# Shaping a nanobody interface against a HicB-like antitoxin

The target was a protein containing a HicB-like antitoxin domain, of the kind found in toxin-antitoxin systems. The sequence used may represent only one domain of the full protein.

Target sequence: MKTVLYRVILRPEPEGGYTAFVPTLPGCITYGADVDDAMAMAREAIELYVESLVAHGEEVPTEEGTLEYALTVNYAEAAGVNA

Starting nanobody: EVQLVESGGGLVQPGGSLTLSCAASGFTSEIKYMAWYRQAPGKKRELVAGIGPLDAKQYMDSVKGRFTISRDNAKNSVYLQMNSLRAEDTAVYYCAAATQTGDDFSLYWGQGTLVTVSS

A model of the two together, with the target as the first chain:
């Protein structure tokens, strides 16, 4: 048995819930009504995706050596003042 | 203009069958994922069935063996064959489609089609 880690990106939707996206698995996208639901949906989607790759004799992509960082930056918003 | 148009909803008795269809139009990027979600009054919108790359199909537990999702890539359409319908399947069913370009992804929803399972 092999354990593989995948990053999951959750984007909140205006109507509620989250779209889940798996960057290392192209097209692995799903949706859940809250964070817990979205992560459960993503786990199953990843498992099915990887299962399909194996069944088709394709290599399973991994995130070996991938680094992830988050940076906070400041920016100035344009001030709208009628002159 | 991106559109998802559902059809096939209606009133059916328990044990009956329906086929839902969803046609996608106006997409400029390849659709990577199509799915059916449903929402009953007072409940969260939940995945019913999804179809992704390599024909990977996902079903919620309560519909496995009763519902079948399929996709026609030439028509950008997704279908849901619903058999052995039960009262708890009553909901508004929504078509969803997702596109991806690099790290940019978008999810789109249809307006929904009502399925009522009642005696």
């Amino acid at each position: 048995m092999k354990t593989v880690l995948y990053r999951v990106i959750l984007r909140p939707e205006p109507e509620g819930g989250y779209t889940a996206f798996v960057p290392t698995l192209p097209g692995c996208i799903t949706y859940g009504a809250d964070v817990d639901d979205a992560m459960a949906m993503a786990r199953e989607a990843i498992e099915l995706y990887v299962e399909s790759l194996v069944a088709h004799g394709e290599e399973v992509p991994t995130e070996e050596g991938t680094l992830e960082y988050a940076l906070t930056v400041n920016y100035a918003e344009a001030a709208g003042v009628n002159a | 203009e991106v559109q998802l148009v559902e059809s096939g909803g209606g009133l059916v008795q328990p044990g009956g069958s329906l086929t839902l269809s969803c046609a996608a139009s106006g997409f400029t990027s390849e659709i990577k994922y199509m799915a059916w979600y449903r929402q009953a009054p007072g409940k969260k919108r939940e995945l019913v069935a999804g179809i992704g790359p390599l024909d990977a199909k996902q079903y919620m537990d309560s519909v496995k063996g009763r519902f079948t999702i399929s996709r026609d890539n030439a028509k950008n359409s997704v279908y849901l064959q619903m058999n052995s319908l039960r009262a708890e399947d009553t909901a508004v069913y929504y078509c969803a489609a997702a596109t991806q370009t690099g790290d940019d992804f978008s999810l789109y929803w249809g307006q929904g089609t009502l399925v009522t399972v009642s005696s």

Residues are numbered sequentially along each chain, not by an antibody convention. The site on the target comprised strands bearing Arg11, Thr19, Phe21 and Ile29 to Tyr31, a loop around Pro26 and Gly27, and a helical surface from Met41 to His56. The nanobody began with CDR3 against the strands, CDR1 near target Gly27 and Ile29, and CDR2 along the helix, with framework residues also making contact.

All structures and binding outcomes described here were computed, and none was measured. Each design made one change to the current lead, the best design up to that point, and was compared with it.

## CDR3 on the strands and CDR2 on the helix

Leu107Asn in the binder's CDR3 was predicted to weaken binding greatly. The leucine had rested against target Tyr31, and with asparagine the complex could not be modelled reliably. A polar amide was probably a poor substitute for a hydrocarbon side chain beside an aromatic ring.

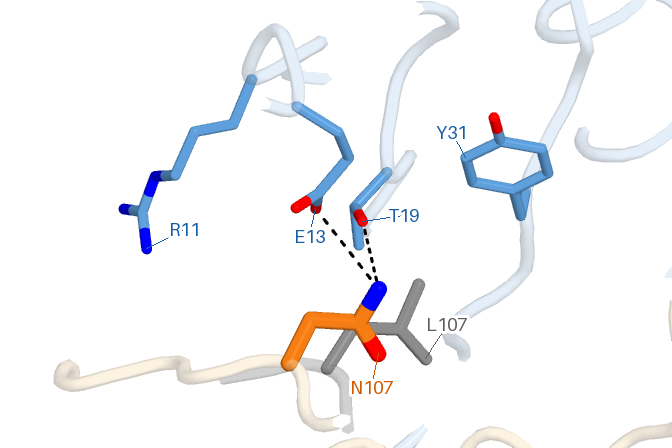
Leu107Asn, with the old side chain in gray, the new one in orange, and target Arg11, Glu13, Thr19 and Tyr31 in blue. The close-ups each come from a single predicted structure, whose polar contacts are dashed; the discussion ignores those that don't recur across predictions.

Swapping in Leu54Gly gave a weaker predicted binder. This CDR2 leucine had lain against Ser52 and Leu53 of the target helix, and the variant had no dependable placement. Glycine removes the side chain and loosens the backbone, and either effect could have been responsible.

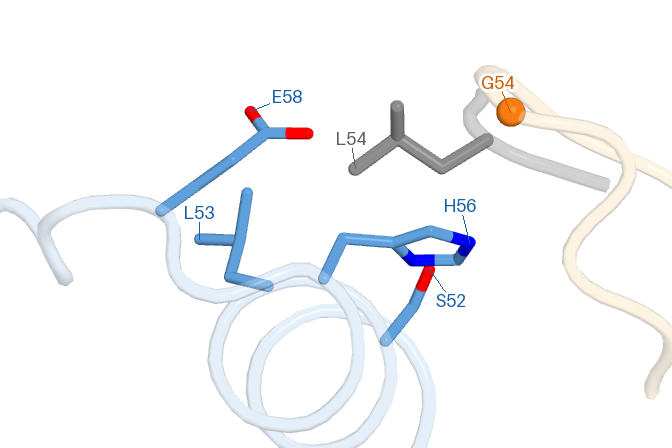
Leu54Gly beside target Ser52, Leu53, His56 and Glu58.

The Asp103Ser variant was computed to be about as good a binder as the current lead. Both side chains at this CDR3 position only grazed target Phe21, so the negative charge seemed to contribute little. The change was not kept.

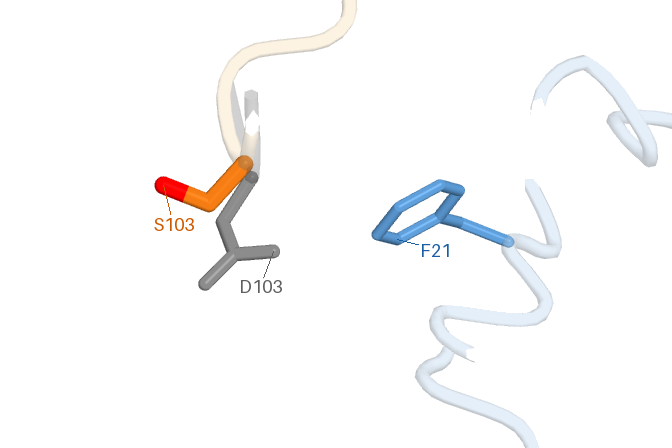
Asp103Ser near target Phe21.

Carrying Pro53Asn, the binder was expected to attach less firmly. The CDR2 proline had fitted against target Gly27 and Tyr49, whereas no trustworthy arrangement emerged with asparagine. Proline offers a nonpolar ring and restricts the backbone, and the loop may have relied on both properties.

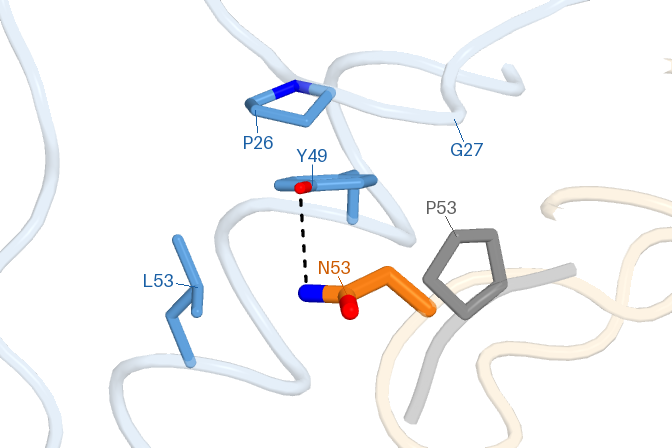
Pro53Asn with target Pro26, Gly27, Tyr49 and Leu53.

Tyr59Phe in CDR2 left predicted binding essentially as it was. The tyrosine had only brushed target Glu44, and phenylalanine made no lasting contact. The hydroxyl group appeared dispensable, but removing it brought no gain, so tyrosine stayed.

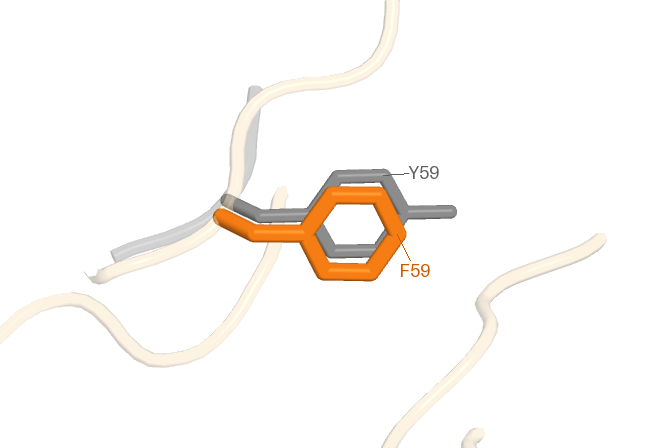
Tyr59Phe, with no target residue near enough to be drawn.

With Gln58Thr swapped into CDR2, the nanobody ended up a much weaker binder in the prediction. Glutamine had hydrogen-bonded to target Glu44 and lain against both it and Leu48. The shorter, branched threonine probably could not reach as far, although its complex was too uncertain to show this.

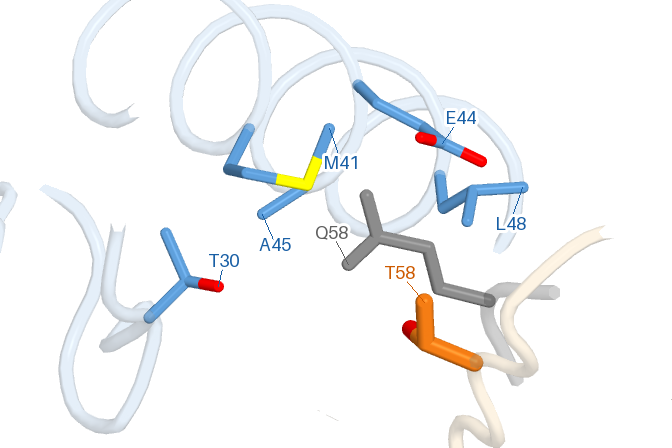
Gln58Thr with target Thr30, Met41, Glu44, Ala45 and Leu48.

The Pro53Ser variant was modelled as a worse binder than the current lead. Like asparagine, serine replaced the ring that had met target Gly27 and Tyr49, and it left the binding geometry unresolved. Similar results from polar residues of different sizes suggested that the cost lay in losing proline.

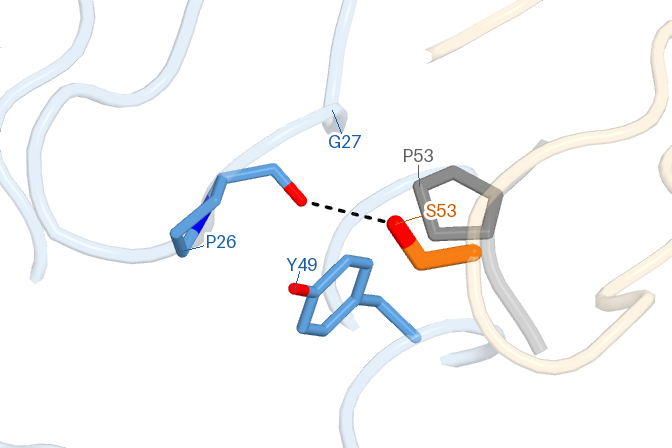
Pro53Ser beside target Pro26, Gly27 and Tyr49.

## CDR3 around target Phe21

Bearing Gln100His, the binder was predicted to hold the target far less firmly. Glutamine had leaned on target Phe21 and formed a hydrogen bond to the backbone of Gly27. Histidine yielded no reliable complex. It can also form hydrogen bonds, but its rigid ring may have been unable to put a polar atom where the flexible amide had.

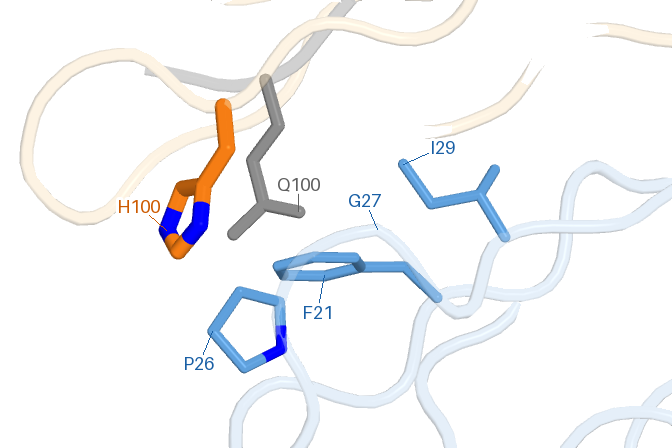
Gln100His among target Phe21, Pro26, Gly27 and Ile29.

Phe105Leu in the binder strengthened predicted binding. Phenylalanine had contacted target Arg11, Thr19 and Phe21, with its backbone hydrogen-bonded to Arg11. Leucine instead settled against target Phe21 and Ile29, a hydrophobic patch that plausibly suited a smaller aliphatic group.

Contacts also shifted farther away. Binder Leu54 reached target His56, and binder Gln58 gained hydrogen bonds to target Thr30 and the backbone of Met41. Meanwhile, binder Lys32 left target Gly27, and target Thr30 lost its contact with binder Tyr33 and its hydrogen bond to binder Tyr37. The benefit may therefore have involved a reseating of the whole nanobody. This design became the current lead.

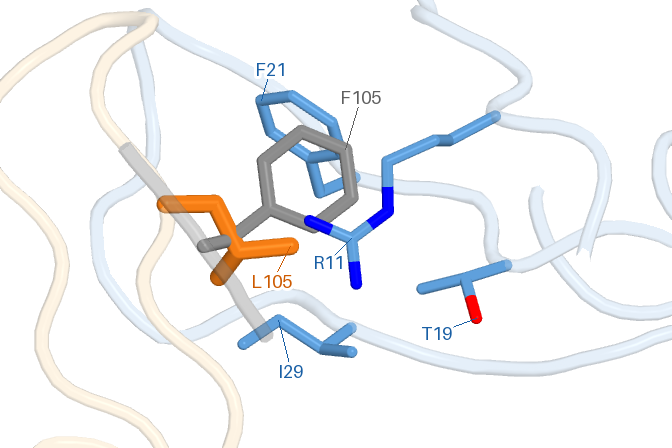
Phe105Leu with target Arg11, Thr19, Phe21 and Ile29.

## CDR1 against target Ile29

Swapping Tyr33Leu into the new lead gave a design expected to bind about equally well. Leucine preserved the tyrosine's contact with target Ile29, and binder Lys32 returned to target Gly27. An aromatic ring was apparently unnecessary here, though the change was not adopted.

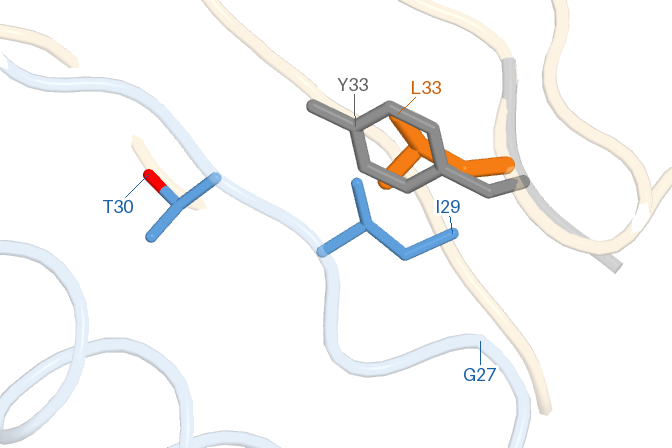
Tyr33Leu beside target Gly27, Ile29 and Thr30.

The Tyr33Ile variant was a far worse predicted binder than the current lead. Isoleucine still touched target Ile29, and binder Lys32, Tyr37 and Ala98 gained contacts with target Gly27, Tyr31 and Ile29, respectively. However, binder Leu54 left target His56, while binder Gln58 lost its hydrogen bond to target Thr30 and its packing against Met41. Since leucine had been tolerated, shape was the likely cause: isoleucine branches next to the backbone and may have shifted the binder at the expense of CDR2.

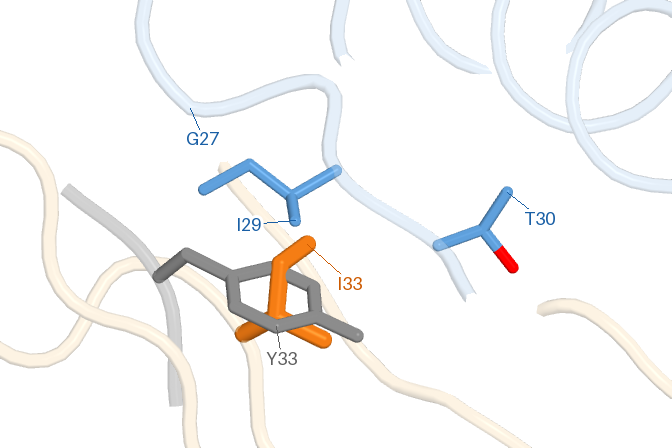
Tyr33Ile beside target Gly27, Ile29 and Thr30.

## The target helix and the neighboring loop

Carrying Ala56Ile in CDR2, the binder was computed to attach less firmly. Alanine had only skimmed target Leu48, Tyr49 and Ser52, and isoleucine pressed against all of them. Yet binder Gln58 lost contact with target Leu48, as did binder Gln100 with target Pro26. The added bulk seemed to displace interactions worth more than those it made.

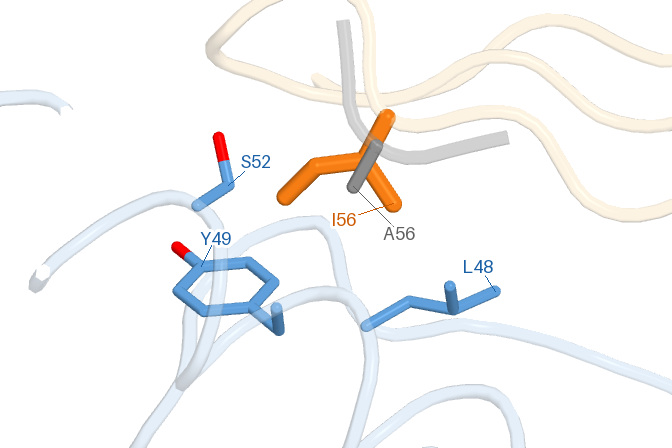
Ala56Ile facing target Leu48, Tyr49 and Ser52.

Ala56Leu in the binder weakened modelled binding. Leucine met target Leu48 and Tyr49, and a salt bridge appeared between binder Asp103 and target Arg7, but binder Gln58 and Gln100 lost the same contacts as before. That both isomers had this effect pointed to size more than branching.

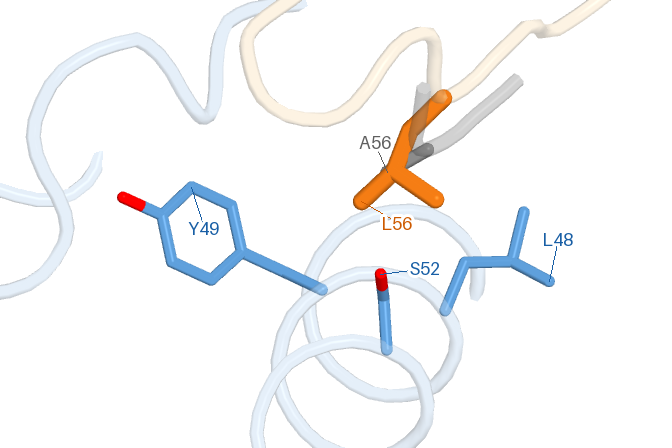
Ala56Leu facing target Leu48, Tyr49 and Ser52.

Swapping in Gly102Arg produced a much weaker predicted binder. This CDR3 glycine had lightly touched target Phe21 and Pro23, whereas arginine found no steady partner. Binder Gln100 gained contact with target Ile29, but binder Leu105 lost it, and packing also lapsed between binder Asp103 and target Pro23 and between binder Gln58 and target Met41. The loop may have needed glycine's small size or backbone freedom.

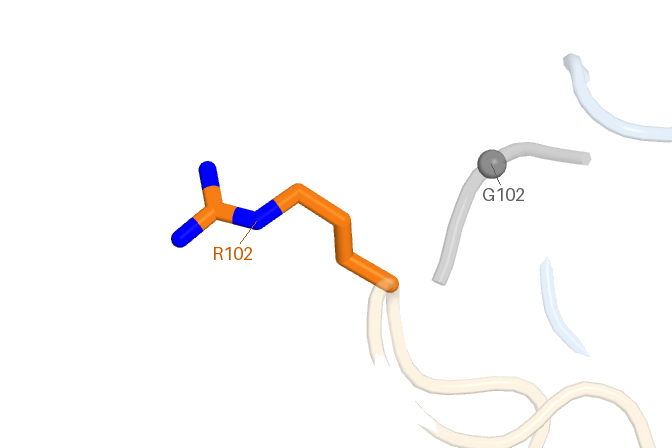
Gly102Arg, with the old binder laid onto the new pose and no target residue near enough to be drawn.

The Gln58Leu variant was expected to be a far worse binder than the current lead. Glutamine had linked strand and helix through hydrogen bonds to target Thr30, Glu44 and the backbone of Met41. Leucine lay against target Glu44, Ala45 and Leu48, but its side chain could form no such bonds.

Binder Tyr33 and Tyr37 took up hydrogen bonding to target Thr30. However, binder Lys64 lost a salt bridge to target Glu44, binder Leu54 left target His56, and binder Gln100 lost a hydrogen bond to the backbone of target Val22. Together with the threonine result, this suggested that position 58 needed both reach and polarity.

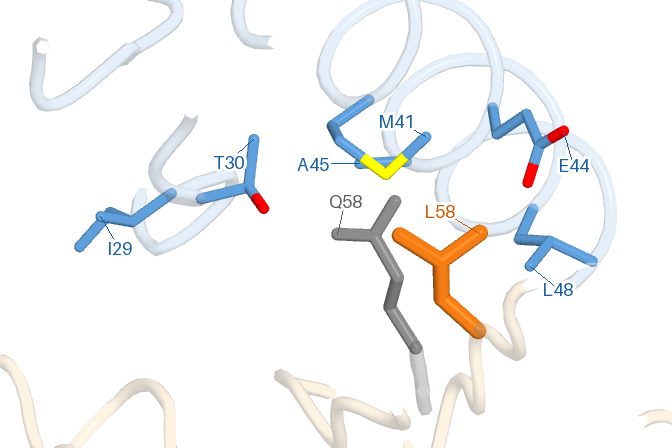
Gln58Leu among target Ile29, Thr30, Met41, Glu44, Ala45 and Leu48.

## Around target Gly27, Ile29 and Tyr49

With Ala98Val in CDR3, the binder was modelled as attaching much less firmly. Alanine had made only glancing contact with target Ile29 in the current lead, and the valine design could not be placed with confidence. Crowding was possible, but the contacts did not explain so large a loss.

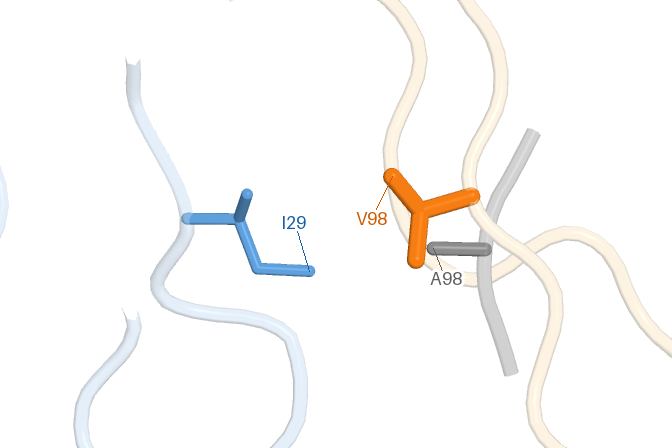
Ala98Val near target Ile29.

Gly52Ala in the binder's CDR2 was predicted to strengthen binding. Glycine had scarcely reached target Gly27, whereas alanine rested against target Tyr49. Binder Tyr33 also gained a hydrogen bond to the backbone of target Ile29. The methyl group probably filled a small gap beside the aromatic ring and may have steadied the loop. This design, which retained Phe105Leu, became the current lead.

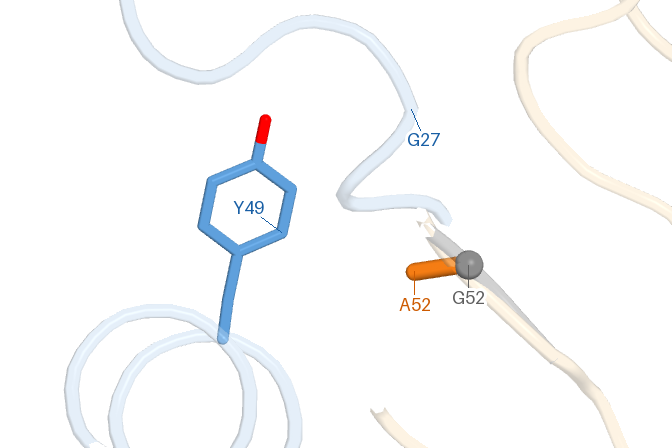
Gly52Ala with target Gly27 and Tyr49.

Swapping in Leu105Phe, a return to the starting residue, gave a weaker computed binder. In the current lead, leucine contacted target Arg11, Phe21 and Ile29, and its backbone now hydrogen-bonded to Arg11. Phenylalanine kept the same neighbors but lacked that bond. Because the starting phenylalanine had made the bond, side-chain fit was the likelier reason that leucine was favored in both backgrounds.

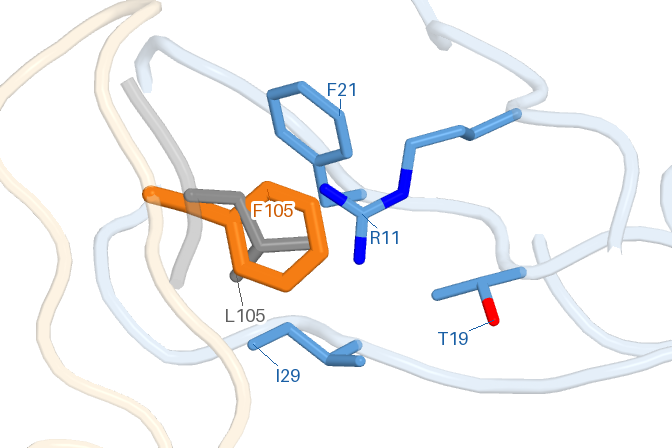
Leu105Phe with target Arg11, Thr19, Phe21 and Ile29.

The Tyr33Leu variant, now made alongside binder Ala52, was predicted to be about as good a binder as the current lead. Leucine stayed against target Ile29 but gave up the hydrogen bond to its backbone and the contact with target Gly27. Binder Lys32 picked up the latter contact, perhaps in compensation. Tyrosine was retained.

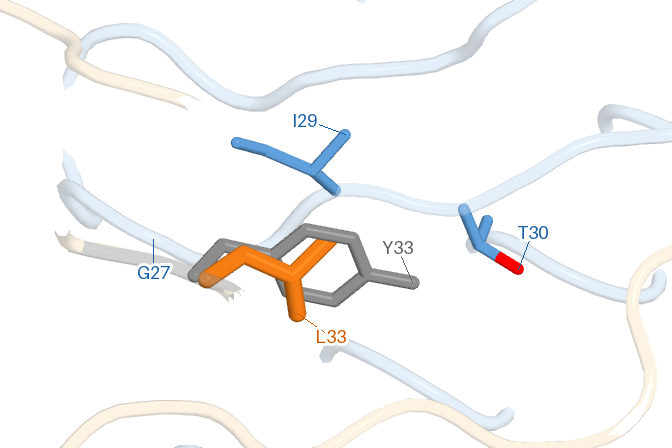
Tyr33Leu with target Gly27, Ile29 and Thr30.

## The interface as a whole

The best design overall was Gly52Ala/Phe105Leu. It was predicted to bind far better than the starting nanobody, and its interface was modelled with confidence.

Final sequence: EVQLVESGGGLVQPGGSLTLSCAASGFTSEIKYMAWYRQAPGKKRELVAGIAPLDAKQYMDSVKGRFTISRDNAKNSVYLQMNSLRAEDTAVYYCAAATQTGDDLSLYWGQGTLVTVSS

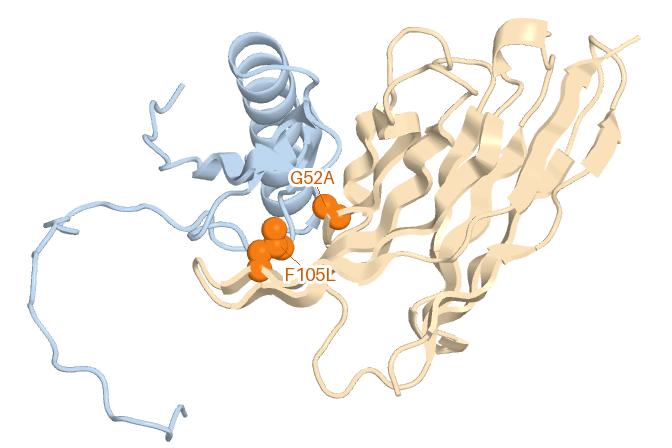
The final complex, with the target in pale blue, the binder in pale orange and the Gly52Ala/Phe105Leu side chains as orange spheres.

On the target's strands and loop, the predictions favored leucine over phenylalanine at binder position 105, where it met target Arg11, Phe21 and Ile29. They also favored keeping binder Gln100, which hydrogen-bonded to the backbone of target Val22 and Gly27, and the nonpolar Leu107. Binder position 33 accepted either tyrosine or leucine against target Ile29.

Along the helix, they favored binder Ala52 and Pro53 as compact partners for target Tyr49, followed by binder Leu54 against target Ser52, Leu53 and His56. Binder position 58 did best with glutamine, long and polar enough to join target Thr30, Met41 and Glu44.

The predictions disfavored added bulk at binder positions 56, 98 and 102, isoleucine at 33, small polar residues at 53 and 107, glycine at 54, and the replacements tried for either glutamine. Modest changes at positions 59 and 103 made little difference. A light contact did not necessarily signal spare room: among the small residues that were enlarged, only the addition of a methyl group at binder position 52 improved predicted binding.